# Editing a nanobody against a DUF433 domain-containing protein

Our target is a DUF433 domain-containing protein from Planctomycetota: MTERITSDPQVCGGEPCIKGTRIPIRIILSHIAAGKDCATIVKQLPRIQKKDIIACLEYAAYLATEKSVL

Our starting nanobody, numbered sequentially along the chain: QVQLQESGGGLVQAGGSLRLSCKASGIISSIILMTWYRQAPGKERELVALIYKGFPPHTVDSVKGRFTISRDNVQNTVYLEMNNLKPEDTAVYYCNALDIRSRLSYWGQGTQVTVSS

Structure prediction before any mutation:
Amino acid sequence: MTERITSDPQVCGGEPCIKGTRIPIRIILSHIAAGKDCATIVKQLPRIQKKDIIACLEYAAYLATEKSVL
Amino acid sequence: QVQLQESGGGLVQAGGSLRLSCKASGIISSIILMTWYRQAPGKERELVALIYKGFPPHTVDSVKGRFTISRDNVQNTVYLEMNNLKPEDTAVYYCNALDIRSRLSYWGQGTQVTVSS
Repeated sequence: MTERITSDPQVCGGEPCIKGTRIPIRIILSHIAAGKDCATIVKQLPRIQKKDIIACLEYAAYLATEKSVL
Repeated sequence: QVQLQESGGGLVQAGGSLRLSCKASGIISSIILMTWYRQAPGKERELVALIYKGFPPHTVDSVKGRFTISRDNVQNTVYLEMNNLKPEDTAVYYCNALDIRSRLSYWGQGTQVTVSS
């Protein structure tokens, strides 16, 4: 599912973003952390699809394998 | 602190079914992402399924249609229902809880699933 997320040094300073957008996954994760559901996020970020939000959750899960991220 | 305990693993024949449980205890926030991973011998740990409140449950393509993740909010338990098991599903299965806000995560000890042909 990393196909939907890209890290390009020329886009958002290399921060992971939703492919085809300039929206960092950090922004999407902050919406999730604020308690917003999938439908609300899509309405507030209309360039984002439900599959993109799931990809952000997969990315967050992937990072959970790194204990020292704290 | 969140503490996780997996259970339900075992030996099963190909085509069989198992239901794994992951019981979470301690301080559990509503922003916790619950995930199942698996790790076969000699391979890297891989994502299997995830569930987060307010979002549809998700399984990766390799197990889609065979595995289902679900949650019991009363018992703070996440389940992985595994059907039509194949020898390639043989692995140690791990439960993980990730606090999306703090990025802190917690791992269970793992439960062995062995699928014989």

Every structure and binding outcome here is a computed prediction, with no experimental measurement behind it.

## 1. L33D and Y52L

The verdict on L33D with Y52L is sharply reduced predicted binding, so we keep the starting design as our parent. There, binder L33 in CDR1 rests on target L57 and A61, while Y52 in CDR2 lies against target I32 and L57 and hydrogen-bonds to the I32 backbone. The variant has no reliable pose. Burying a charge and removing that bond could both be costly.

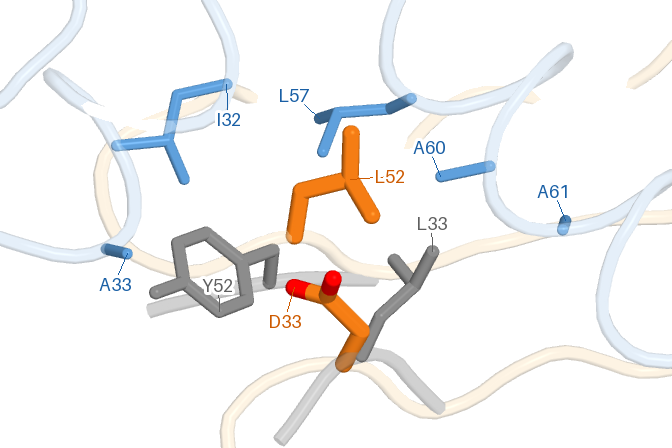
L33D and Y52L laid onto the parent's pose near target I32, L57 and A61, with old side chains gray, new ones orange and target residues blue. Throughout, dashed lines are the polar contacts of just the one model drawn; only those that persist from model to model count as bonds in the text.

## 2. I31V and L104F

We score I31V with L104F, and the prediction is neutral. The parent stays. In CDR1, valine settles against target A33, which isoleucine only grazed. Binder position 104, in CDR3, makes no lasting contact either way. Framework W107 picks up a hydrogen bond to target S68, without any clear benefit.

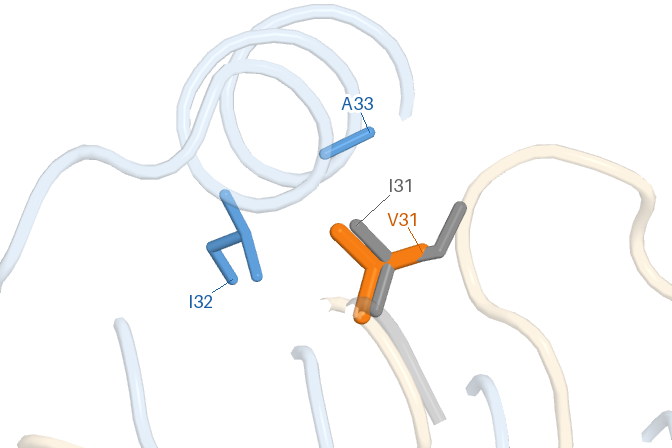
I31V beside target I32 and A33.

## 3. P56E and H58K

Given P56E and H58K in CDR2, the binder is expected to bind much as before, and we keep the parent. Lysine trades histidine's hydrogen bond to target E58 for a salt bridge, still leaning on target I54. Binder position 56 stays marginal. Meanwhile binder L47, L50 and L98 each lose a contact, perhaps offsetting the charge pair.

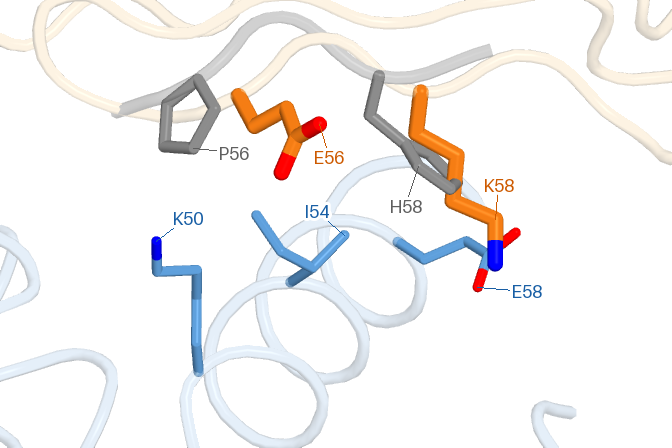
H58K and P56E with target K50, I54 and E58.

## 4. L98I, L104F and S105M

When we apply L98I, L104F and S105M in CDR3, contact with the target should weaken. In the parent, which we keep, L98 covers target A60 and A64, and S105 hydrogen-bonds to the A64 backbone. Methionine cannot make that side-chain bond, but without a trustworthy pose we cannot assign the blame.

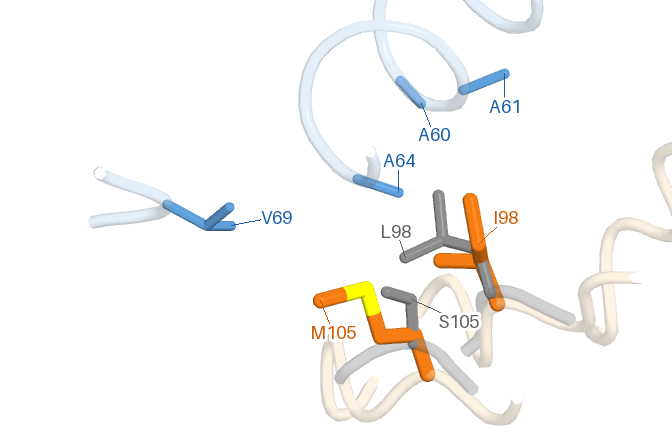
L98I and S105M near target A60, A61 and A64.

## 5. F55Y and R101I

The verdict on F55Y with R101I is improved predicted binding, and this becomes the parent. In CDR2, phenylalanine touched target D37, C38, I53 and L57. Tyrosine keeps the first two, adds target I32 and hydrogen-bonds to the backbone of target K36. In CDR3, isoleucine sits on target A33, which arginine only brushed. Either edit could be responsible.

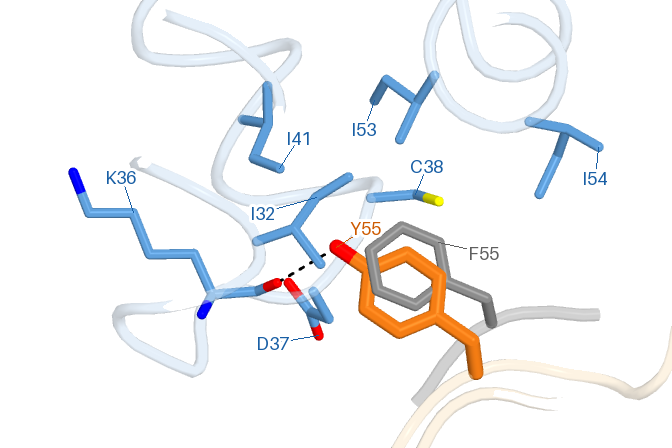
F55Y among target I32, K36, D37, C38 and I53.

## 6. I31N, Y55F and I100M

We score I31N, Y55F and I100M, and predict a loss, so the parent stands. Asparagine loosens the hold on target A33. In CDR3, methionine merely skims target I32 and A33, where isoleucine fitted closely. Phenylalanine gives up the bond to target K36, although it reaches target I41, I53 and L57.

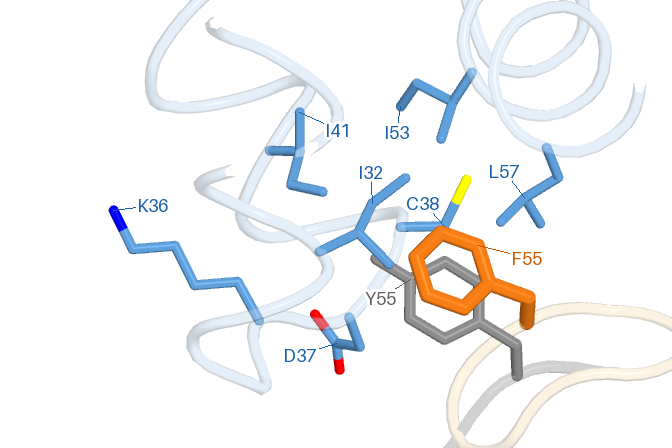
Y55F surrounded by target I32, K36, C38, I41, I53 and L57.

## 7. I31N and I100M

With just I31N and I100M, the binder is again expected to bind less readily, and the parent stays. So the previous loss does not require Y55F. Both new side chains only graze the target, and binder I101 slips off target A33 too. The patch around target I32 and A33 seems to prefer snug, branched hydrocarbon.

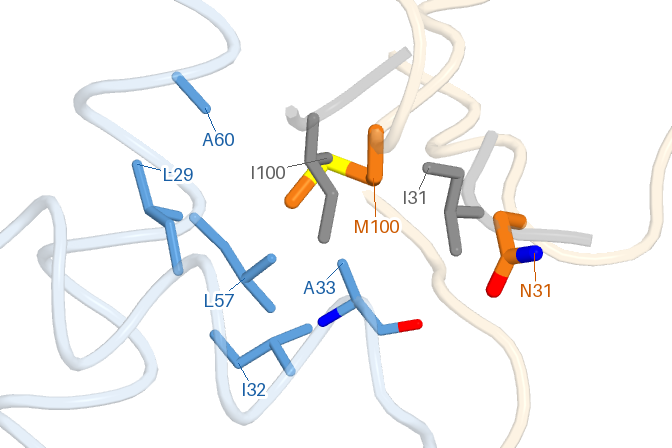
I100M and I31N near target L29, I32, A33 and L57.

## 8. L33W, L50G and S105T

When we apply L33W, L50G and S105T, contact should weaken drastically. We keep the parent, where L33 and CDR2's L50 both meet target L57, and S105 now just brushes target A64. No dependable pose emerges. Tryptophan may crowd the target helix, while glycine would strip away the side chain covering target L57 and E58.

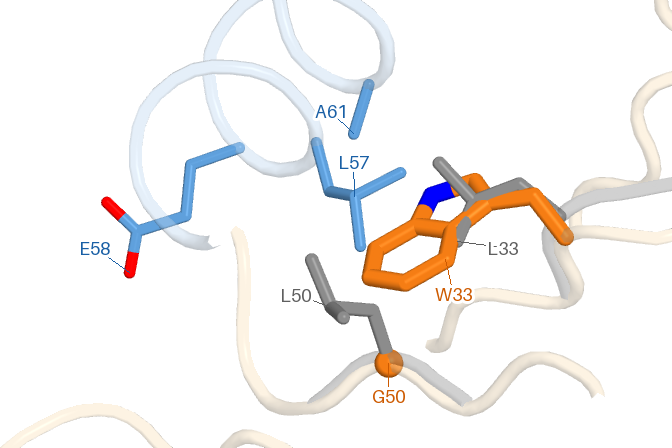
L33W and L50G laid onto the parent's pose beside target L57, E58 and A61.

## 9. Y52M, L98Q and I101R

The verdict on Y52M, L98Q and I101R is improved predicted binding, and we carry all three forward. Methionine keeps the contact with target I32, and the restored arginine holds on to target A33. Glutamine still lies against target A60, but its amide adds a hydrogen bond to that backbone. Elsewhere, binder G54 forms a backbone-to-backbone bond with target C38, and Y55 reaches target I41 and L57. These new bonds plausibly help, though no edit is isolated.

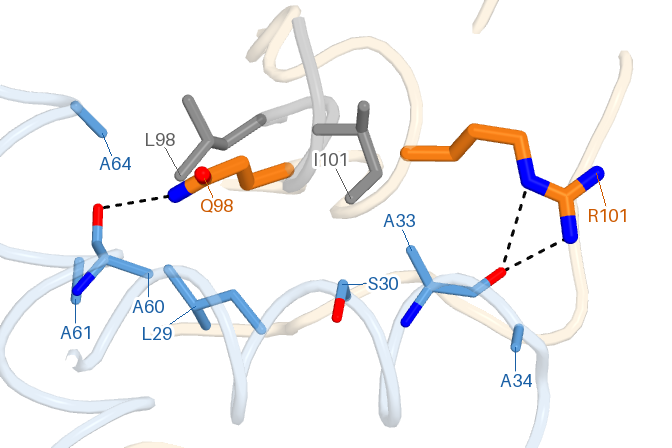
L98Q and I101R with target A33, A60, A61 and A64.

## 10. Y55F and S105N

We score Y55F with S105N, and predict a gain, giving us a new parent. Phenylalanine loses the bond to target K36 but keeps the ring's contacts with target I32, D37, C38, I41, I53 and L57. Asparagine rests on target A64, which serine hardly reached, while binder L33 lets go of target A61. Apparently this largely hydrophobic pocket can do without the hydroxyl.

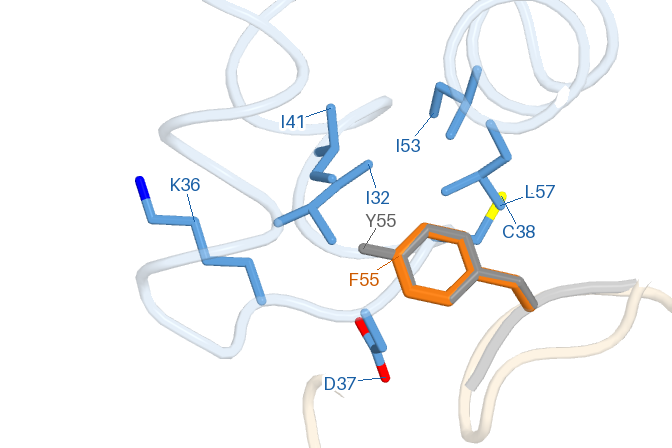
Y55F among target I32, K36, D37, C38, I41, I53 and L57.

## 11. I31H, F55G and P56L

Carrying I31H, F55G and P56L, the binder is expected to bind far less readily, so we keep the parent. Histidine still meets target A33, and leucine touches target C38 and L57 where proline touched C38 and I54. Glycine, however, leaves the ring's pocket empty, and binder G54 loses its bond to target C38. The missing ring is the likeliest cause.

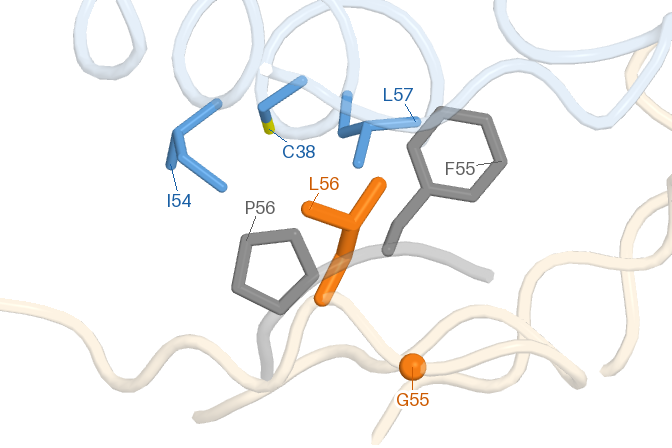
F55G and P56L near target C38, I54 and L57, with the old binder laid onto the new pose.

## 12. L33D and T35D

When we apply L33D and T35D in CDR1, contact should weaken severely, and the parent remains. Leucine lay on target L57 and threonine grazed target A61; now no credible pose appears. Two carboxylates facing this nonpolar surface would probably shed water with little in return.

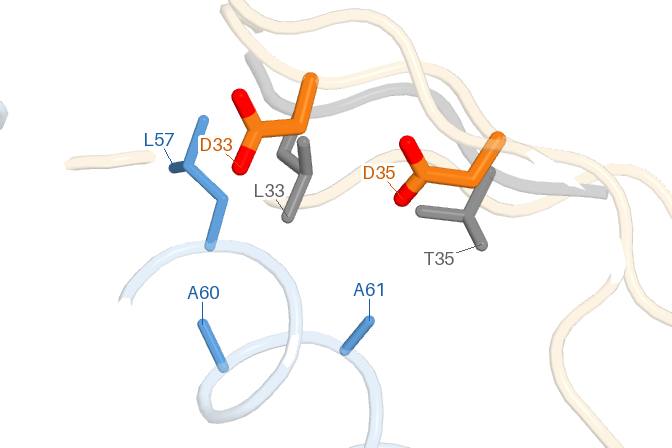
L33D and T35D laid onto the parent's pose near target L57, A60 and A61.

## 13. I31S and G54N

The verdict on I31S with G54N is reduced predicted binding, and we keep the parent. Serine still contacts target A33. In CDR2, asparagine bonds to the backbone of target G35 and touches target D37, but glycine's backbone bond to target C38 is gone. Binder P56 also loses its contacts, and I100 shifts from target I32 to L29. Glycine may be what lets this loop sit close.

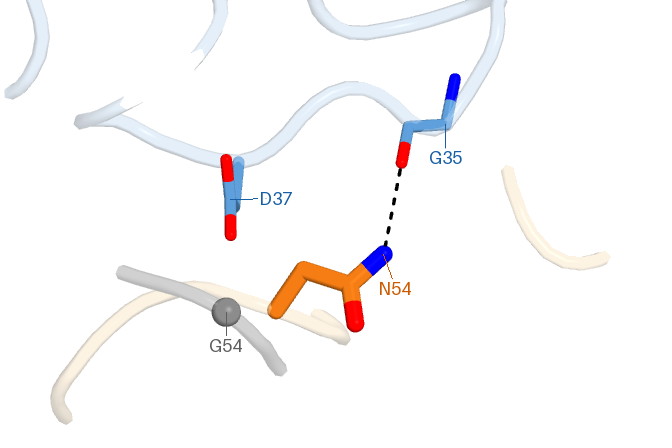
G54N beside target G35 and D37.

## 14. I31L and R101K

We score I31L with R101K, and the prediction is neutral, leaving the parent in place. Both new side chains rest on target A33, as the old ones did, and binder L33 regains target A61. Each edit preserves its side chain's character, which seems to be enough here.

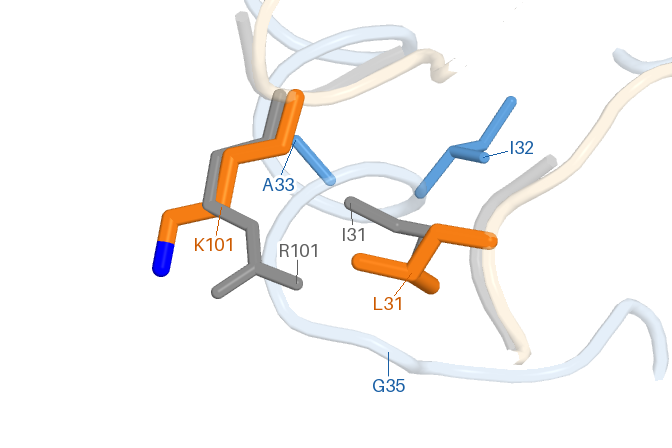
I31L and R101K near target I32, A33 and G35.

## 15. H58V and N105Y

With H58V and N105Y, the binder is expected to bind less readily, so the parent stays. Valine still touches target I54 and E58 but cannot hydrogen-bond to the glutamate. Tyrosine keeps the contact with target A64. Binder L33, L47 and R101 each lose a contact. Remembering that lysine was tolerated, we can infer that target E58 likes a polar partner.

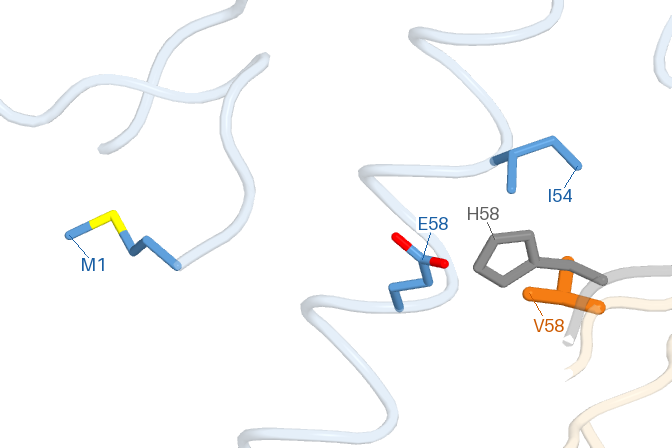
H58V with target I54 and E58.

## 16. P56V and L104F

When we apply P56V and L104F, contact should weaken, and we keep the parent. Proline lay against target C38 and I54, whereas valine only grazes I54. Binder position 104 again makes no steady contact. That points toward the proline, although glutamate was tolerated there in an earlier parent, where proline hardly touched the target.

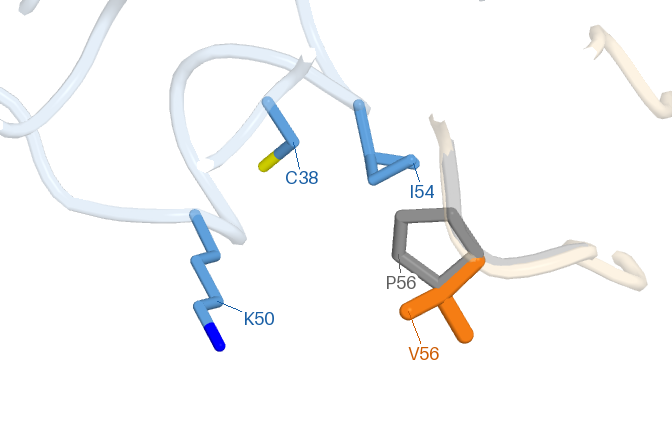
P56V near target C38, K50 and I54.

## 17. L33F, I100F and R101W

The verdict on L33F, I100F and R101W is greatly reduced predicted binding, so the parent holds. The phenylalanines actually touch more: position 33 adds target A60 and A61, and position 100 adds target L57 and A60. But tryptophan leaves target A33, and binder Q98 loses its bond to target A60. Perhaps the extra bulk disturbs a close fit.

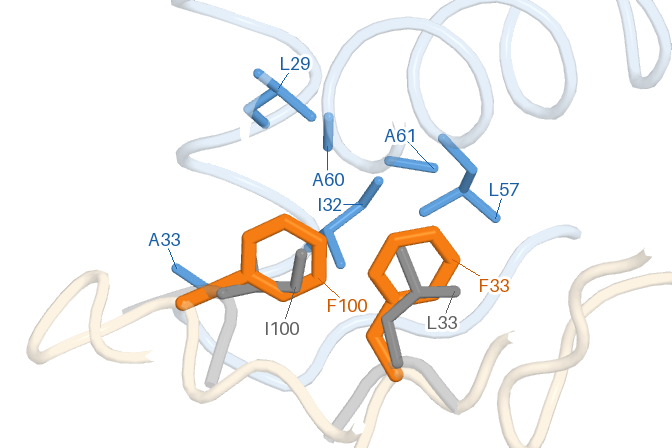
I100F and L33F with target I32, A33, L57, A60 and A61.

## 18. F55W and Q98M

We score F55W with Q98M, and predict a large loss. The parent stays. Tryptophan retains most of the pocket but misses target L57, while binder G54 and P56 lose their hold on target C38. Methionine touches target A60 and A64 without glutamine's hydrogen bond. Both backbone bonds gained in variant 9 disappear, which may explain the drop.

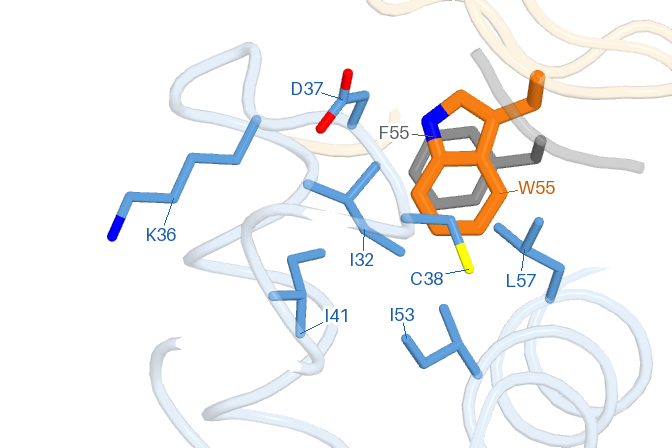
F55W among target I32, D37, C38, I41, I53 and L57.

## 19. L50Y, P56I and N105R

Given L50Y, P56I and N105R, the binder is expected to bind far less readily, and we keep the parent. There, leucine meets target L57 and E58, proline meets target C38 and I54, and asparagine meets target A64. The variant has no convincing pose, so crowding by tyrosine is only one possible explanation.

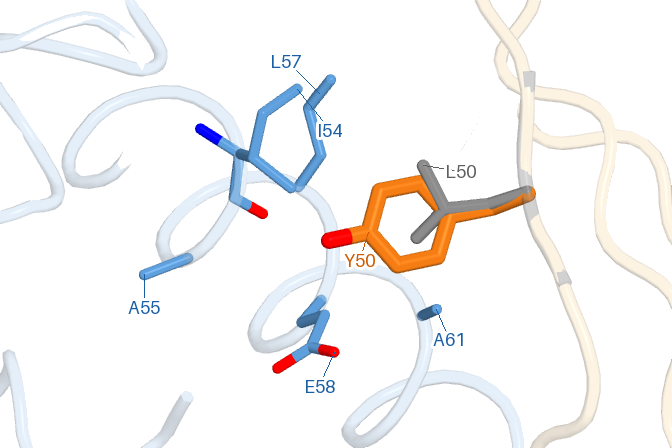
L50Y laid onto the parent's pose near target L57, E58 and A61.

## What this target wants

Our best design overall is variant 10: QVQLQESGGGLVQAGGSLRLSCKASGIISSIILMTWYRQAPGKERELVALIMKGFPPHTVDSVKGRFTISRDNVQNTVYLEMNNLKPEDTAVYYCNAQDIRSRLNYWGQGTQVTVSS

It differs from the start by Y52M, L98Q and S105N, since positions 55 and 101 return to their original residues. Its predicted binding is far better than the start's, with moderate confidence in the modelled interface.

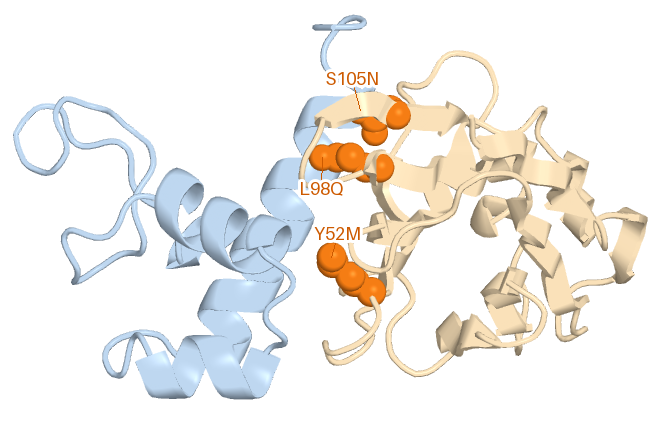
The whole final complex, with the target pale blue, the binder pale orange and side chains that differ from the start as orange spheres.

The predictions favor phenylalanine or tyrosine at binder position 55, in the pocket lined by target I32, C38, I41, I53 and L57. Beside it, they favor G54 and P56 against target C38, with M52 on target I32.

Along the target helix from L57 to T65, they favor leucines at binder positions 33 and 50, a hydrogen-bond donor at 58 for target E58, glutamine at 98 for the target A60 backbone, and asparagine at 105. Framework Y37, L47 and W107 also contact this helix, but are never varied. Around target A33, they favor an aliphatic side chain at binder position 31 and isoleucine at 100, while 101 accepts arginine, lysine or isoleucine.

Because edits come in groups, our warnings are inferences. The predictions disfavor acids at binder positions 33 and 35, large rings at 33, 50, 100 and 101, and glycine or tryptophan at 55. Overall, they reward closely fitting, mostly nonpolar side chains, supported by a few hydrogen bonds to the target's backbone.